Client: A phenylalanine on one helix of the target, a bacterial group 1 truncated hemoglobin, meets both helices of my 71-residue minibinder.

The target: MTSLYERIGGEAAVDKAVDIFYDKVIADERISAFFENIDMFALARKQKLFLTMVFGGPSDYSGDDMRTAHAGMGINDDQFNAVVENLAGTLSELGVSADDIGEVAKIADSVRDEVLNR

The starting binder: SLKEYVEKLKMQHNEKQSEGLTLLKAEYEAMKKAGASEEELKEQKQKIKDFKKYMRQQQKKIYELDKLANQ

Predicted starting complex, target first:
Amino acid sequence: MTSLYERIGGEAAVDKAVDIFYDKVIADERISAFFENIDMFALARKQKLFLTMVFGGPSDYSGDDMRTAHAGMGINDDQFNAVVENLAGTLSELGVSADDIGEVAKIADSVRDEVLNR
Amino acid sequence: SLKEYVEKLKMQHNEKQSEGLTLLKAEYEAMKKAGASEEELKEQKQKIKDFKKYMRQQQKKIYELDKLANQ
């Protein structure tokens, strides 16, 4: 069974998804501040690793990595939900099926407590 | 080296974005405090959006160079 990563075109597809996702989150006033005034290139790298993981691609990215990366940010549940909404919108724009979007959302949700530092 | 050049570009980009956003957002807050109209505040929000879009386009150029530097 091929992964979503393989079905959408691998690394090039992840790069495209990162572009779309970033454009959505910087336009979303609920969460845009978290994507500003930081190392924008480190952010892009982390987003690529995260999207590779949730697509089922070659990634060692873990919940511990998510906790470390988000330490001290103060993200709440509503803000996390907004991020997942934008991720789902990104995948929808790329033509990803509702079933696959649902699986990606489950994977993203599995690291919620790590991101919220709880 | 190309890697060193790209790292300098990344640092300059991050600094320009931080300084520009800080200035534009401070101007927005000052306008709000001074009682600027909703129309004037919308115009300032549009300036912030345009700045983010411009900086995003510059970031993409640097990102492509970064990929080449790591081949």

Consultant: That is target Phe41, which shares the site with Met40, Tyr22, Ile26 and several acidic residues. All structures and outcomes here are computed predictions, untested by experiment. Each step mutates the parent, meaning the best binder so far.

Client: Binder Lys10 and Gln59 both touch target Phe41, and Gln59 hydrogen-bonds to the target's Met40 backbone. With K10Y and Q59R, should we expect improvement?

Consultant: No, expect a decline. No reliable binding pose emerges, and the paired mutations cannot be judged separately.

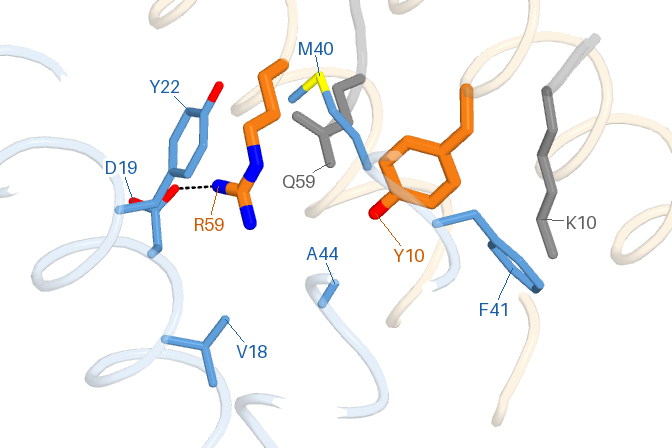
K10Y and Q59R near target Tyr22, Met40 and Phe41, with old side chains gray, new ones orange and target residues blue. In every panel, a dashed line is a polar contact in that particular model; the text counts only contacts that most of the models share.

Client: Binder Arg56 forms salt bridges with target Asp19 and Asp23 and leans on Tyr22. Would R56I be preferred?

Consultant: No, the parent is predicted to bind better. The variant's placement is uncertain. Isoleucine gives up the salt bridges, and its branching near the backbone may suit this helical position poorly.

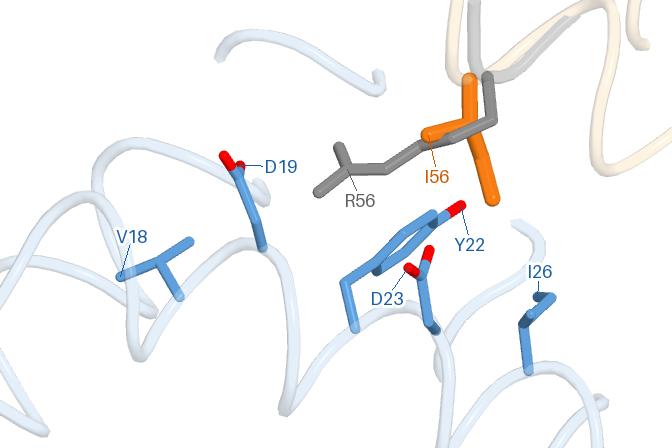
R56I beside target Asp19, Tyr22 and Asp23.

Client: Binder His13 rests against target Phe41. Any binding penalty from H13Q?

Consultant: None predicted, and no bonus either, so the parent stays. Glutamine keeps that contact, suggesting the histidine ring is dispensable.

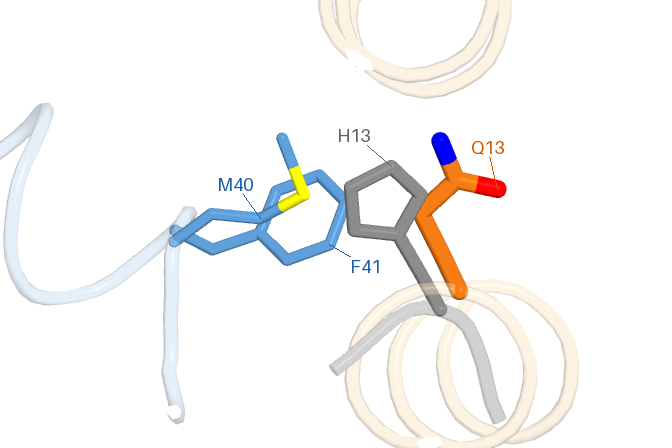
H13Q beside target Met40 and Phe41.

Client: Back to binder Lys10, against target Phe41: does K10Y alone bind more tightly than the parent?

Consultant: No, less tightly, by prediction. This mutation is harmful even without Q59R, though with no dependable pose, contacts cannot explain why.

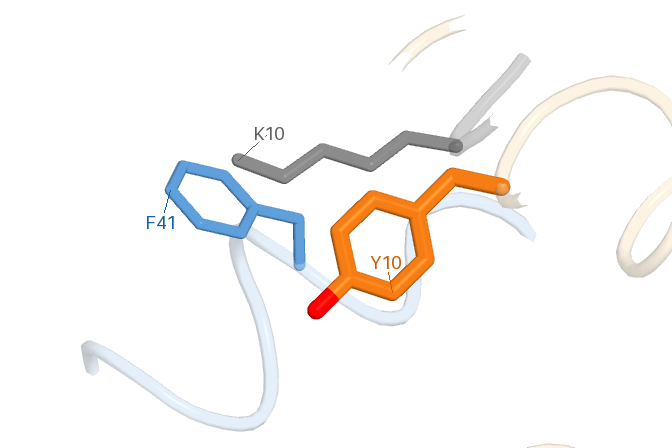
K10Y beside target Phe41.

Client: If R56K replaces the arginine bridging target Asp19 and Asp23, should we expect improvement?

Consultant: No, expect no meaningful change, and the starting design remains the parent. Lysine preserves the salt bridges and the contact with target Tyr22, so either long, positive side chain seems to serve.

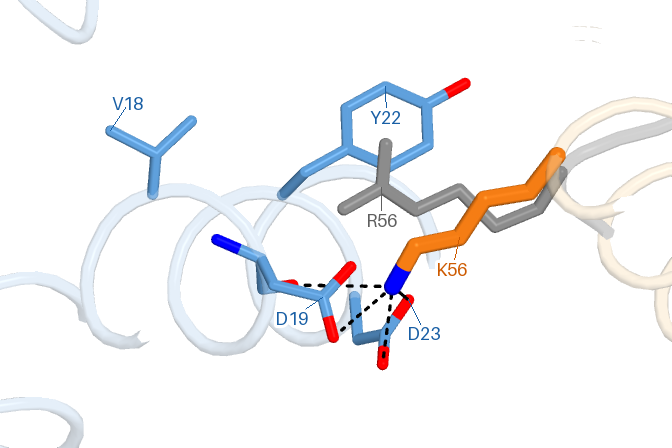
R56K beside target Asp19, Tyr22 and Asp23.

Client: Binder Gln17 touches target Met40. Would Q17F, together with R56L at that bridging arginine, be preferred?

Consultant: Yes, it is predicted to bind better, and both mutations carry forward. Phe17 lies against target Met40, while Leu56 loses the salt bridges and meets target Tyr22 and Ile26. Burying nonpolar surface may repay the lost charge pairing, and leucine suits helices better than isoleucine, but neither mutation earns the credit alone.

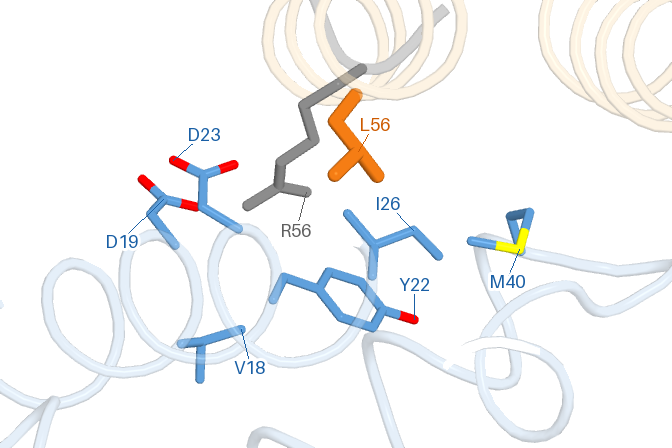
R56L beside target Tyr22, Ile26 and Met40.

Client: Binder Lys10 now sits by target Phe41 and the like-charged Arg45, with binder Leu56 on target Tyr22 and Ile26. Any penalty from K10R plus L56Y?

Consultant: Yes, a large predicted penalty, and no trustworthy pose. Tyrosine might crowd the space leucine fills, but either mutation could be responsible.

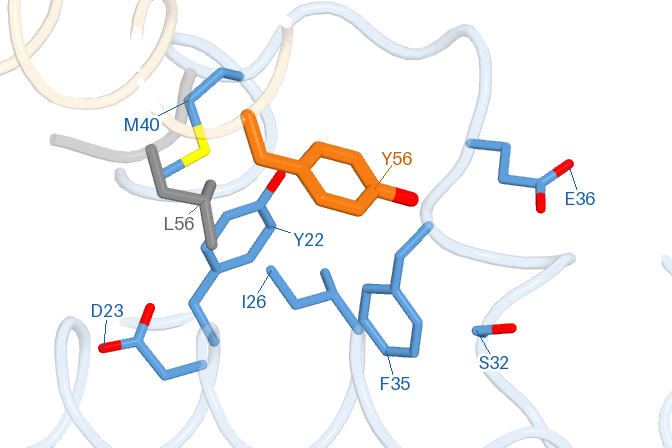
L56Y among target Tyr22, Ile26, Glu36 and Met40.

Client: Does K10L, replacing the lysine near target Phe41 and Arg45, tighten binding?

Consultant: No, predicted binding is far weaker, with no settled pose. Removing a like charge and offering an aromatic ring a nonpolar partner sounds favorable, so the contacts leave this unexplained.

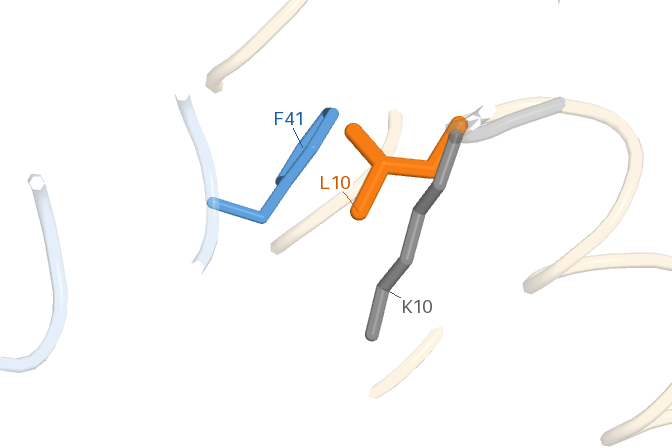
K10L, laid onto the parent's pose, beside target Phe41.

Client: Should we expect improvement from K10I with L56I, changing the lysine on target Phe41 and the leucine on target Tyr22 and Ile26?

Consultant: No, expect a decline. The binder cannot be placed reliably. This echoes the earlier losses from replacing Lys10 and from isoleucine at 56, without separating them.

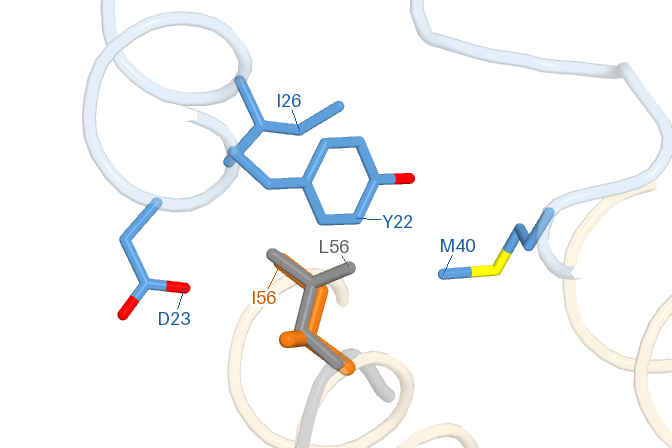
L56I beside target Tyr22, Ile26 and Met40.

Client: Binder Lys53 has no lasting contact with the target. Would K53L be preferred?

Consultant: Yes, it is expected to bind better and becomes the parent. Leu53 reaches target Asp23 and Ile26, probably extending the nonpolar patch beside binder Leu56. Nearby, binder Lys49 meets target Ala27, and binder Lys52 hydrogen-bonds to target Ser32.

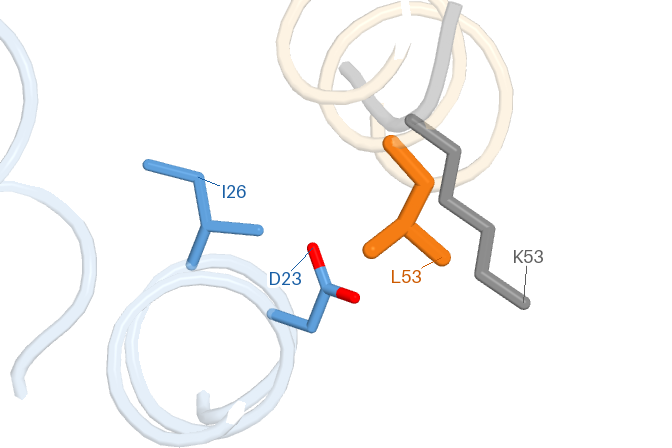
K53L beside target Asp23 and Ile26.

Client: Binder Lys49 touches target Ala27, while binder Gln59 touches target Met40 and Phe41 and bonds to the Met40 backbone. Any penalty from K49M with Q59W?

Consultant: Yes, a predicted penalty. Met49 adds target Ile26, and Trp59 adds target Tyr22 and Ala44, but the backbone hydrogen bond disappears. So do binder Lys52's bond to the target's Ile26 backbone and binder Lys45's salt bridge to target Glu29. These polar losses may outweigh the extra packing.

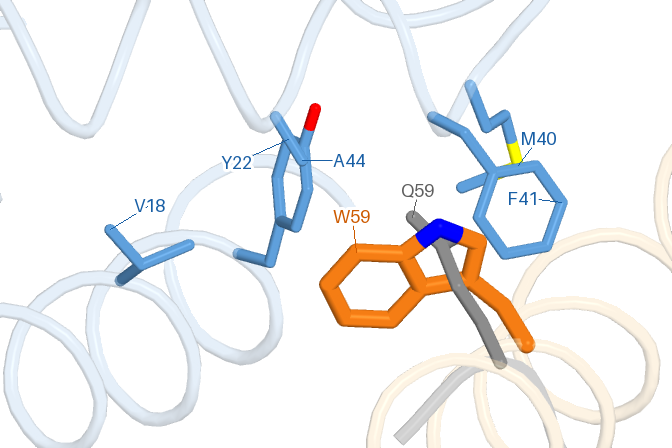
Q59W among target Tyr22, Met40, Phe41 and Ala44.

Client: Does Q59F alone, replacing that glutamine bonded to target Met40, bind more tightly?

Consultant: No, less tightly in the prediction. Phe59 touches target Tyr22, Met40 and Phe41 but cannot make the hydrogen bond, and binder Lys49 and Leu53 lose their contacts. A bulky ring here may shift how the helix sits.

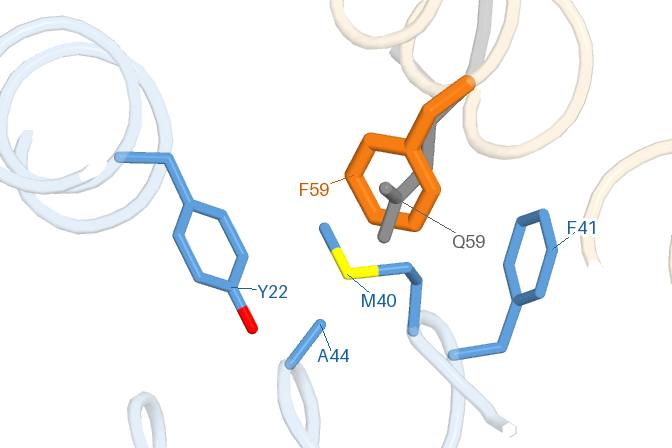
Q59F beside target Tyr22, Met40 and Phe41.

Client: Binder Tyr63 hydrogen-bonds to the target's Asp15 and Lys48. If we introduce Y63M, should the binder improve?

Consultant: Yes, improvement is expected, and the mutation is kept. Met63 trades those bonds for packing against target Phe41 and Ala44. Exposed hydrogen bonds compete with water, so a flexible nonpolar chain may be worth more here.

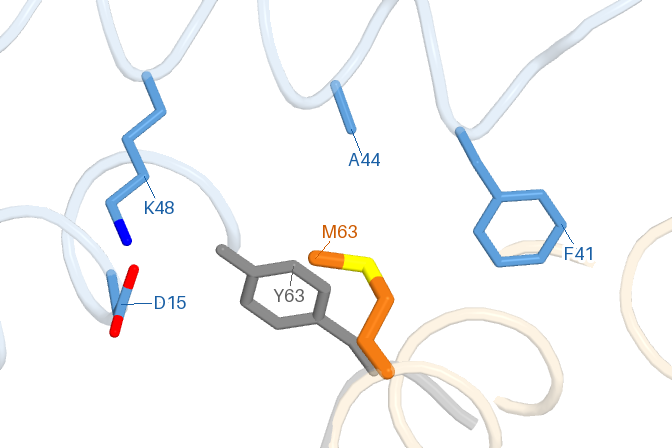
Y63M among target Asp15, Phe41, Ala44 and Lys48.

Client: Binder Leu53 and Leu56 together cover target Tyr22, Asp23 and Ile26. Would L53E with L56R be preferred?

Consultant: No, the parent is predicted to bind better. Arg56 regains its salt bridges to target Asp19 and Asp23, but Glu53 puts a negative charge near that same Asp23, and neither new residue touches target Ile26. Repulsion and lost packing could both contribute.

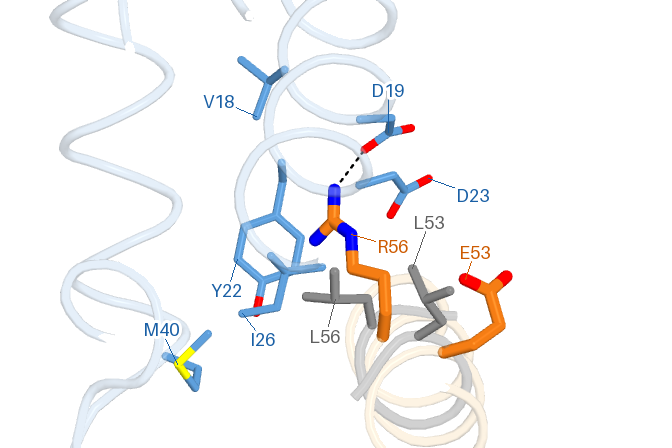
L53E and L56R near target Asp19, Tyr22, Asp23 and Ile26.

Client: Any binding penalty from H13L, at the histidine resting on target Phe41?

Consultant: None; it is a predicted bonus, giving a new parent. Leu13 spans target Met40 and Phe41, and binder Leu56 adds target Asp23 and Met40, although binder Met63 leaves target Ala44. Since glutamine here is neutral in effect, the gain plausibly comes from leucine's nonpolar surface.

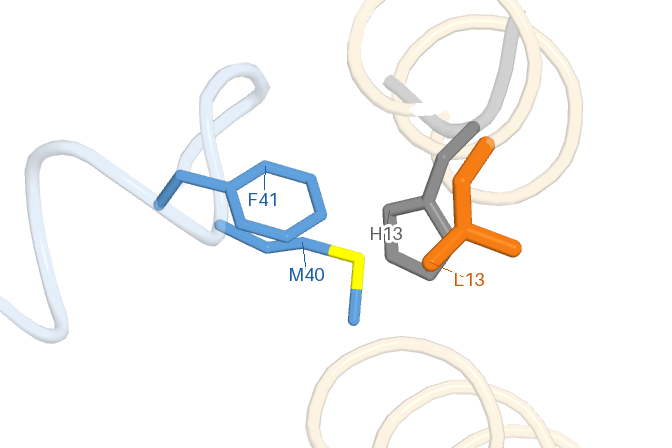
H13L beside target Met40 and Phe41.

Client: Binder Lys67 forms a salt bridge with target Asp15. Does K67N bind more tightly?

Consultant: No, predicted binding is about as tight, so Lys67 stays. Asn67 makes no steady contact, suggesting this peripheral bridge contributes little.

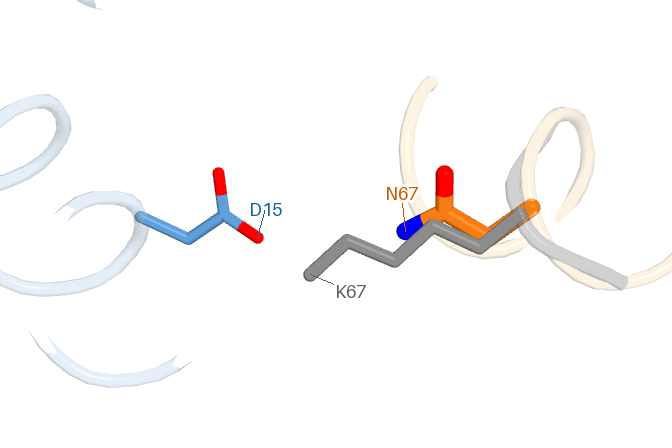
K67N beside target Asp15.

Client: Which design comes out best overall?

Consultant: The one carrying H13L, Q17F, K53L, R56L and Y63M, which has a confidently modelled interface and is predicted to bind far better than the start.

Its sequence: SLKEYVEKLKMQLNEKFSEGLTLLKAEYEAMKKAGASEEELKEQKQKIKDFKLYMLQQQKKIMELDKLANQ

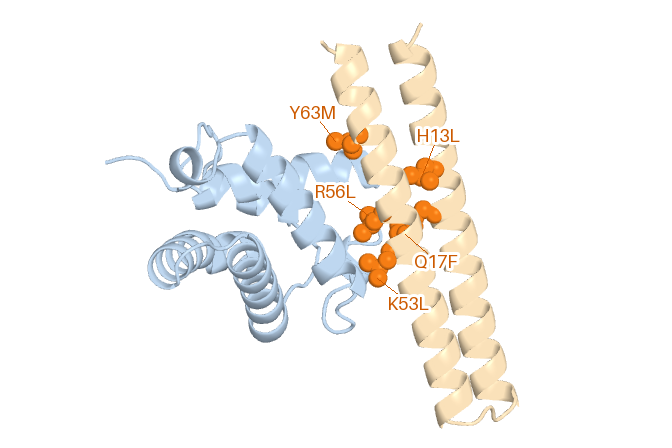
The final complex, with the target pale blue, the binder pale orange and side chains changed from the start as orange spheres.

Client: What does this target want from a binder?

Consultant: The predictions favor a nonpolar center: binder Leu13, Phe17 and Met63 around target Met40 and Phe41, and binder Leu53 and Leu56 over the target's Tyr22 and Ile26 patch. The gain from Phe17 and Leu56 is seen only as a pair. Polar contacts surround this center, with binder Asn14 bonding to target Asp39 and binder lysines pairing with target Asp23, Glu29 and Glu36, though their individual value is untested.

They also favor keeping binder Lys10, for unclear reasons, and Gln59, even though its backbone hydrogen bond is absent from the final model. They argue against aromatic rings at binder position 59, isoleucine at 56 and, less certainly, a negative charge facing target Asp23.